Substitutions in a nanobody directed at a carboxymuconolactone decarboxylase-like protein

An aspartate on the last helix of the target, flanked on neighbouring turns by small alanines, places a negative charge in the middle of the binding site. The target is a carboxymuconolactone decarboxylase-like domain-containing protein from Alphaproteobacteria, and the binder is a nanobody (VHH).

Target sequence: MAESPRDKGLALFAEIYGEDMARTTREHMESNTAFGAKQTEWTIDFAFGEVWSRDGLERKMRSCAVLGMLIASRAYDEIVYHTRMGLKNGLTRQELEEIFYSAIPYAGFPAAQSAKKAMLEAFAQIDAETARSQPPPR

Starting nanobody: QLQLVESGGGLVQAGGSLRLSCTASGSLFVGGWFRQGPGKEREFVAYILMKVPFTYYADSVKGRFTISRDNAKNTLYLQMNSLKSEDTAVYYCAAKIVDYRSLYDVWGKGTRVTVSS

Residues are numbered sequentially along each chain, not by an antibody scheme. The aspartate is D127, and the site runs along its helix from about L120 into a proline-rich tail, with R93 contributed by a nearby helix. However plausible they seem, all structures and binding effects described here are computed predictions, not measurements. Each variant is made from and compared with the reference, the best design up to that point.

1. Y104→W scores far above the starting design. The binder's tyrosine lies against target D127 and A131, with a backbone hydrogen bond to Q134. Tryptophan keeps these interactions, adds a hydrogen bond to the backbone of D127 and also rests against Q134. Its larger ring and NH donor probably suit the end of the helix. Elsewhere, binder F54 reaches target A124, while binder Y92 leaves target P136. This variant becomes the reference.

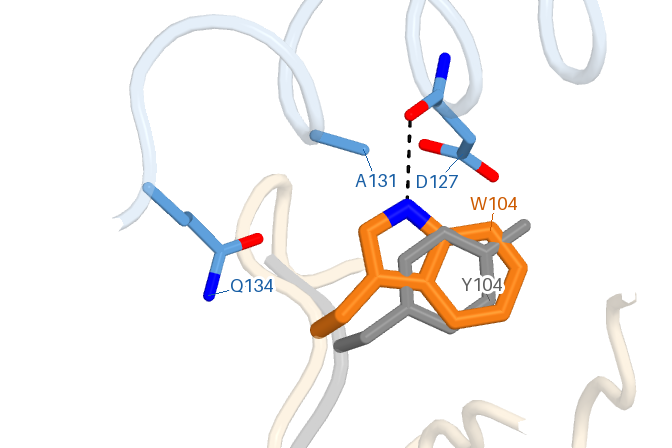
Y104→W beside target D127, A131 and Q134, with the old side chain in gray, the new one in orange and target residues in blue. Each close-up shows one of several predicted models, with close polar atoms joined by dashes; the text counts only contacts that most of the models share.

2. Y56→W scores about level with the reference. Both rings cover target E121, A124 and Q125, and a new contact between binder S102 and target T130 brings no evident benefit. The extra aromatic surface appears to be tolerated but unnecessary, and Y56 stays.

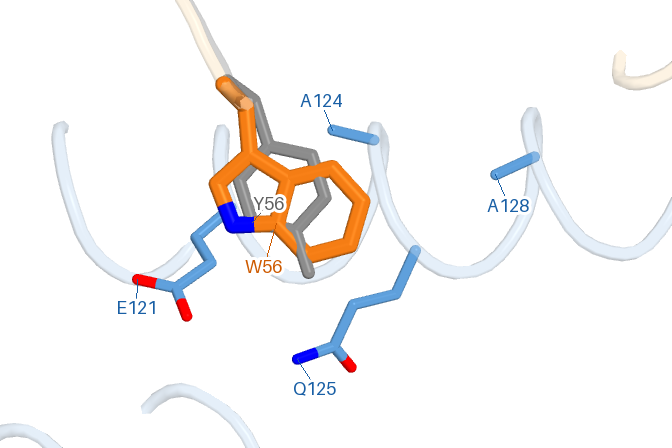
Y56→W with target E121, A124, Q125 and A128.

3. With K96→R, the design scores below the reference. The binder's lysine both lies against target D127 and forms a salt bridge with it, close to the like charge of target R93. Arginine retains the bridge and the unfavourable neighbour but loses the packing. Shape therefore seems to matter as well as charge, and lysine is kept.

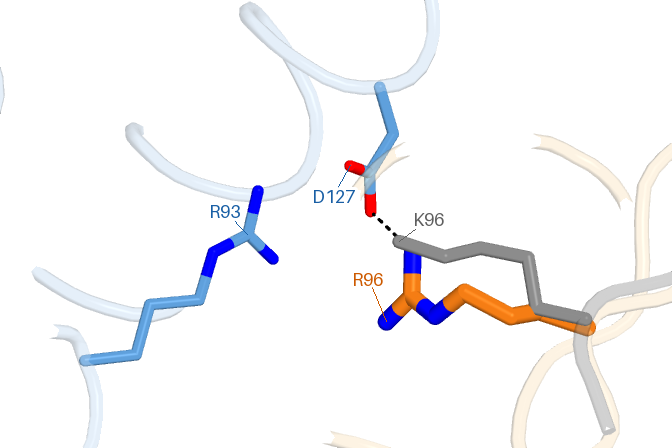
K96→R with target R93 and D127.

4. F54→N scores far below the reference and is discarded. The binder's phenylalanine spans target L120, E121 and A124, whereas the asparagine variant cannot be placed reliably on the target. A small polar amide is probably a poor cover for the leucine, the alanine and the aliphatic stem of the glutamate.

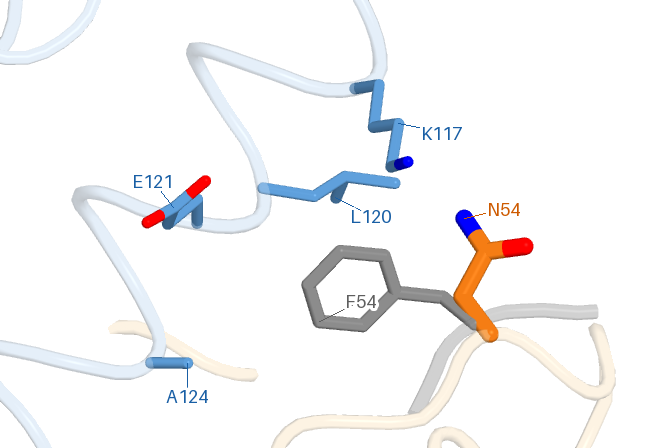
F54→N laid onto the reference pose, with target K117, L120, E121 and A124.

5. Y47→F puts the design far below the reference. The binder's tyrosine rests on target A124 and D127 and hydrogen-bonds to the aspartate. Phenylalanine lacks only the hydroxyl, yet no dependable binding arrangement is predicted. This suggests that the bond to D127 matters, and Y47 is retained.

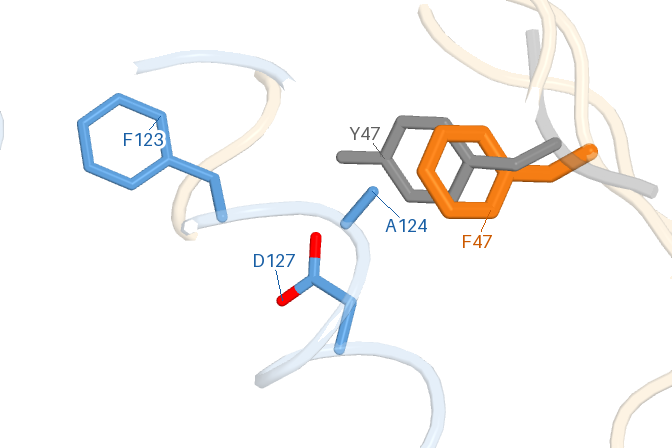
Y47→F with target F123, A124 and D127.

6. The Y56→S variant scores far below the reference. Serine makes a hydrogen bond to target E121 but gives up the ring's packing across E121, A124 and Q125. A polar bond that must compete with water apparently cannot replace that broad contact, so tyrosine remains.

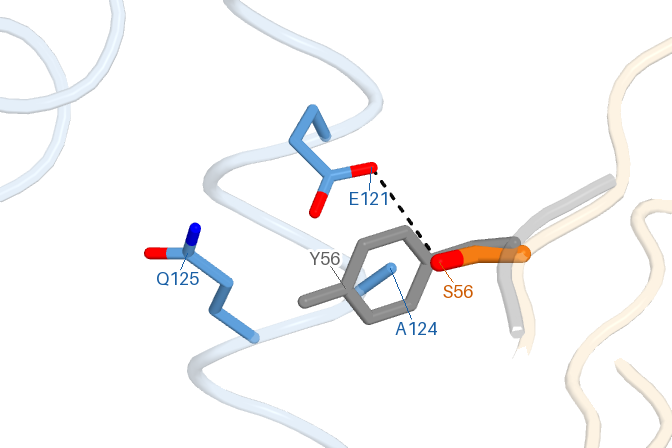
Y56→S with target E121, A124 and Q125.

7. W104→S falls far below the reference. The indole that lies along target D127, A131 and Q134 is removed, and the modelled complex becomes uncertain. Serine can also donate a hydrogen bond, but is probably too short to reach the backbone of D127. The ranking of tryptophan over both tyrosine and serine points to a need for a large ring, and W104 is kept.

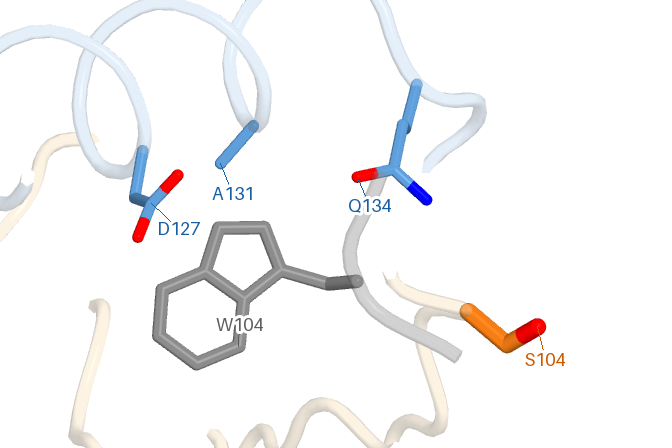
W104→S laid onto the reference pose, with target D127, A131 and Q134.

8. Y47→Q scores far below the reference and is set aside. Glutamine could in principle donate a hydrogen bond to target D127, as tyrosine does, but the variant yields no trustworthy pose. Polarity alone seems insufficient, perhaps because the rigid ring both positions the donor and covers target A124.

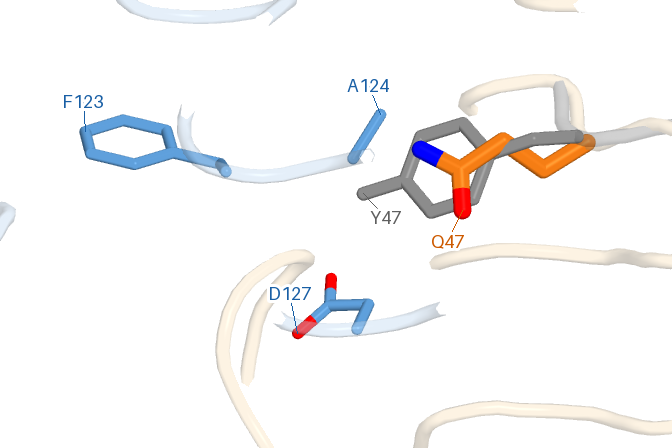
Y47→Q laid onto the reference pose, with target F123, A124 and D127.

9. L49→V leaves the score essentially unchanged. The binder's leucine touches target L120, while the shorter valine makes no persistent contact. This interaction appears dispensable, possibly because binder F54 also covers L120. The reference keeps L49.

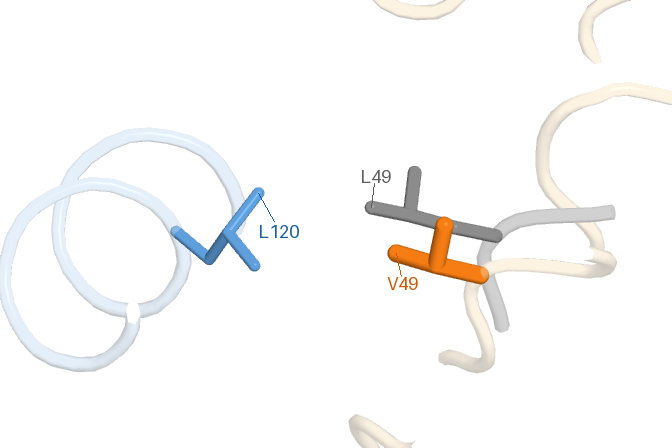
L49→V with target L120.

10. D99→I scores above the reference. The binder's aspartate has no lasting contact with the target, whereas isoleucine settles against target F123 and forms a backbone hydrogen bond with target R93. Nearby, binder S102 now meets target T130 and hydrogen-bonds to it. Offering a hydrophobic side chain to the phenylalanine plausibly seats this whole binder loop better. I99 joins W104 in the new reference.

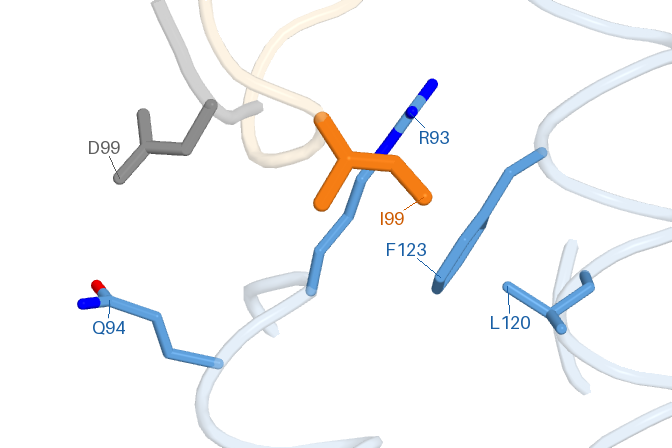
D99→I with target R93, Q94, L120 and F123.

11. With R101→Y, the score drops far below that of the reference. The binder's arginine only grazes target R93 and D127, yet the tyrosine variant has no well-defined placement. Such slight contacts do not explain so large a loss. Attraction to D127 or support for the binder's own loop may be involved, and R101 stays.

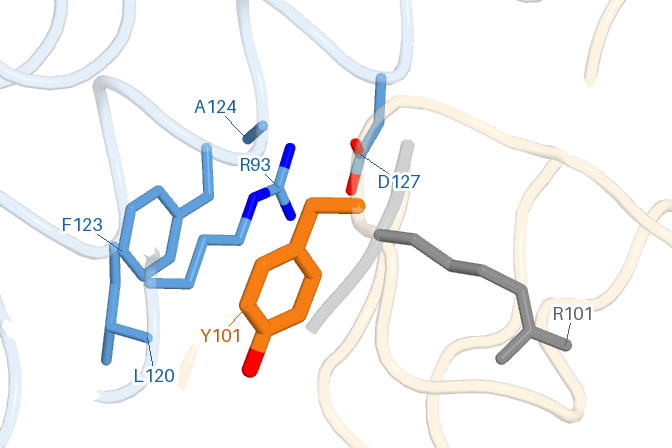
R101→Y laid onto the reference pose, with target R93, L120, F123, A124 and D127.

12. Y47→L scores below the reference and is not adopted. Leucine still touches target A124 but loses both the packing and the hydrogen bond with D127. Binder I99 also loses its contacts with target R93 and F123, and binder S102 switches its hydrogen bond from target T130 to R93. The result fits a role for the tyrosine's bond to D127, although the contacts do not show why leucine costs less than phenylalanine, which is compared with an earlier reference.

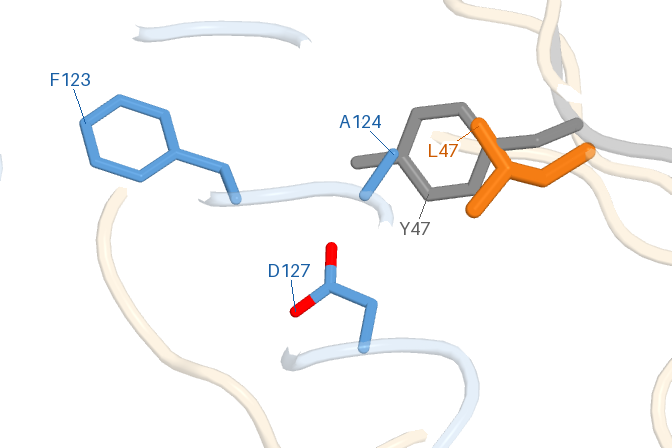
Y47→L with target F123, A124 and D127.

13. Y56→R lands far below the reference. Although arginine might pair with target E121, no reliable complex emerges to replace the tyrosine's contacts with E121, A124 and Q125. Taken with tryptophan and serine, this suggests that the patch favours an aromatic face over a complementary charge or a small polar group. Y56 is retained.

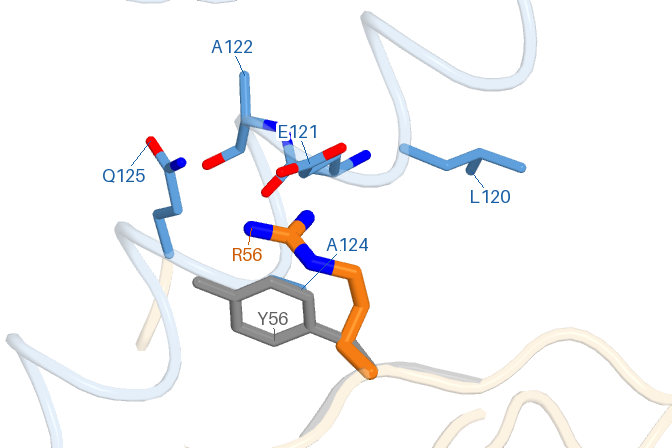
Y56→R laid onto the reference pose, with target L120, E121, A122, A124 and Q125.

14. The V98→S variant scores above the reference. Neither valine nor serine engages the target in any sustained way, so the contacts leave the gain unexplained. A small polar residue may better suit the conformation or solvent exposure of the binder loop. S98 is carried forward with I99 and W104.

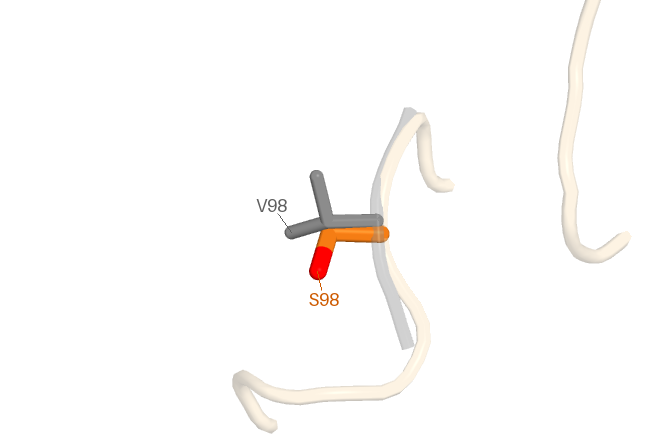
V98→S, with no target residue close enough to be drawn.

15. R101→F scores far below the reference and is rejected. The arginine's marginal contacts with target R93 and D127 give way to a complex too uncertain to interpret. Since phenylalanine and tyrosine fare alike, the hydroxyl is unlikely to be the problem. These variants cannot separate the loss of positive charge from the introduction of a rigid ring.

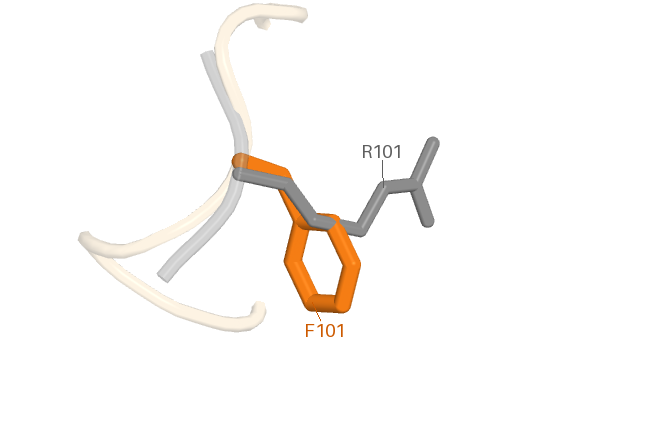
R101→F laid onto the reference pose, with no target residue close enough to be drawn.

16. Y47→R comes out far below the reference, which keeps its tyrosine. A salt bridge to target D127 is chemically conceivable, but the variant's position on the target is not predicted with confidence. As with glutamine, a flexible polar chain seems unable to stand in for a ring that covers target A124 while bonding to D127.

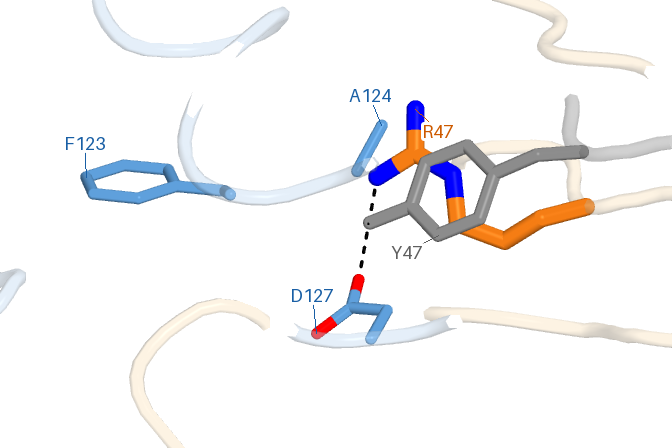
Y47→R with target F123, A124 and D127.

17. F54→P scores below the reference and is not kept. Proline maintains none of the phenylalanine's contacts with target L120, E121 and A124. Binder Y56 gains a hydrogen bond to the backbone of E121 but parts from target Q125. Lost aromatic packing would account for both proline and asparagine doing poorly here, though not for the milder penalty with proline.

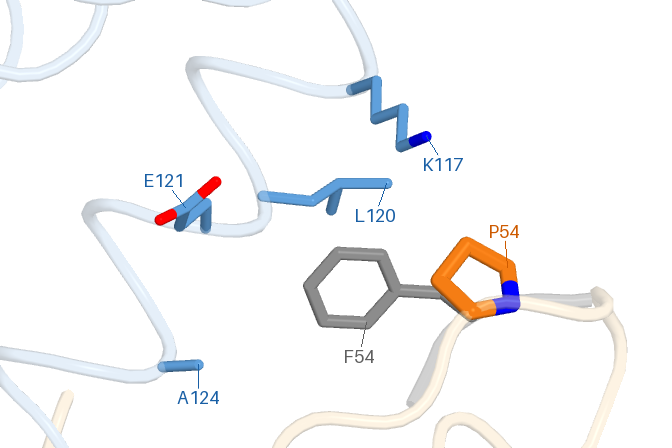
F54→P with target K117, L120, E121 and A124.

The best design overall is V98→S/D99→I/Y104→W, which scores far above the start and has a confidently predicted interface.

Final nanobody: QLQLVESGGGLVQAGGSLRLSCTASGSLFVGGWFRQGPGKEREFVAYILMKVPFTYYADSVKGRFTISRDNAKNTLYLQMNSLKSEDTAVYYCAAKISIYRSLWDVWGKGTRVTVSS

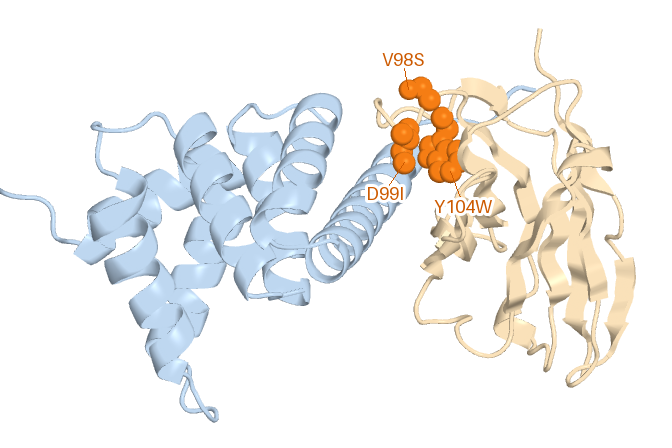
The whole final complex, with the target in pale blue, the binder in pale orange and the side chains that differ from the start as orange spheres.

The predictions favour a binder that surrounds target D127 with complementary partners. Tyrosine at binder position 47 supplies a ring and a hydrogen bond, lysine at 96 a closely packed salt bridge, and tryptophan at 104 a bond to the aspartate's backbone together with cover for target A131. Further back along the helix, the surface around target L120, E121, A124 and Q125 is best served by aromatic side chains: phenylalanine at binder position 54, and tyrosine or tryptophan at 56. Position 49 accepts either leucine or valine.

In the binder loop facing target R93 and F123, the predictions prefer hydrophobic isoleucine to aspartate at 99. They also prefer serine to valine at 98 and arginine to an aromatic residue at 101, for reasons that direct contacts do not reveal. In the final model, binder Y100 hydrogen-bonds to target E97, binder F34 and F44 cover target A131 and A128, and binder R42, Y92, L103 and W107 meet the tail, but no variant tests these positions.

The substitutions to avoid, as far as predicted binding goes, are those that exchange the rings at 47, 54, 56 or 104 for small or flexible polar side chains, even where a new hydrogen bond or salt bridge looks available. Next to target D127, even the conservative substitutions Y47→F and K96→R are disfavoured.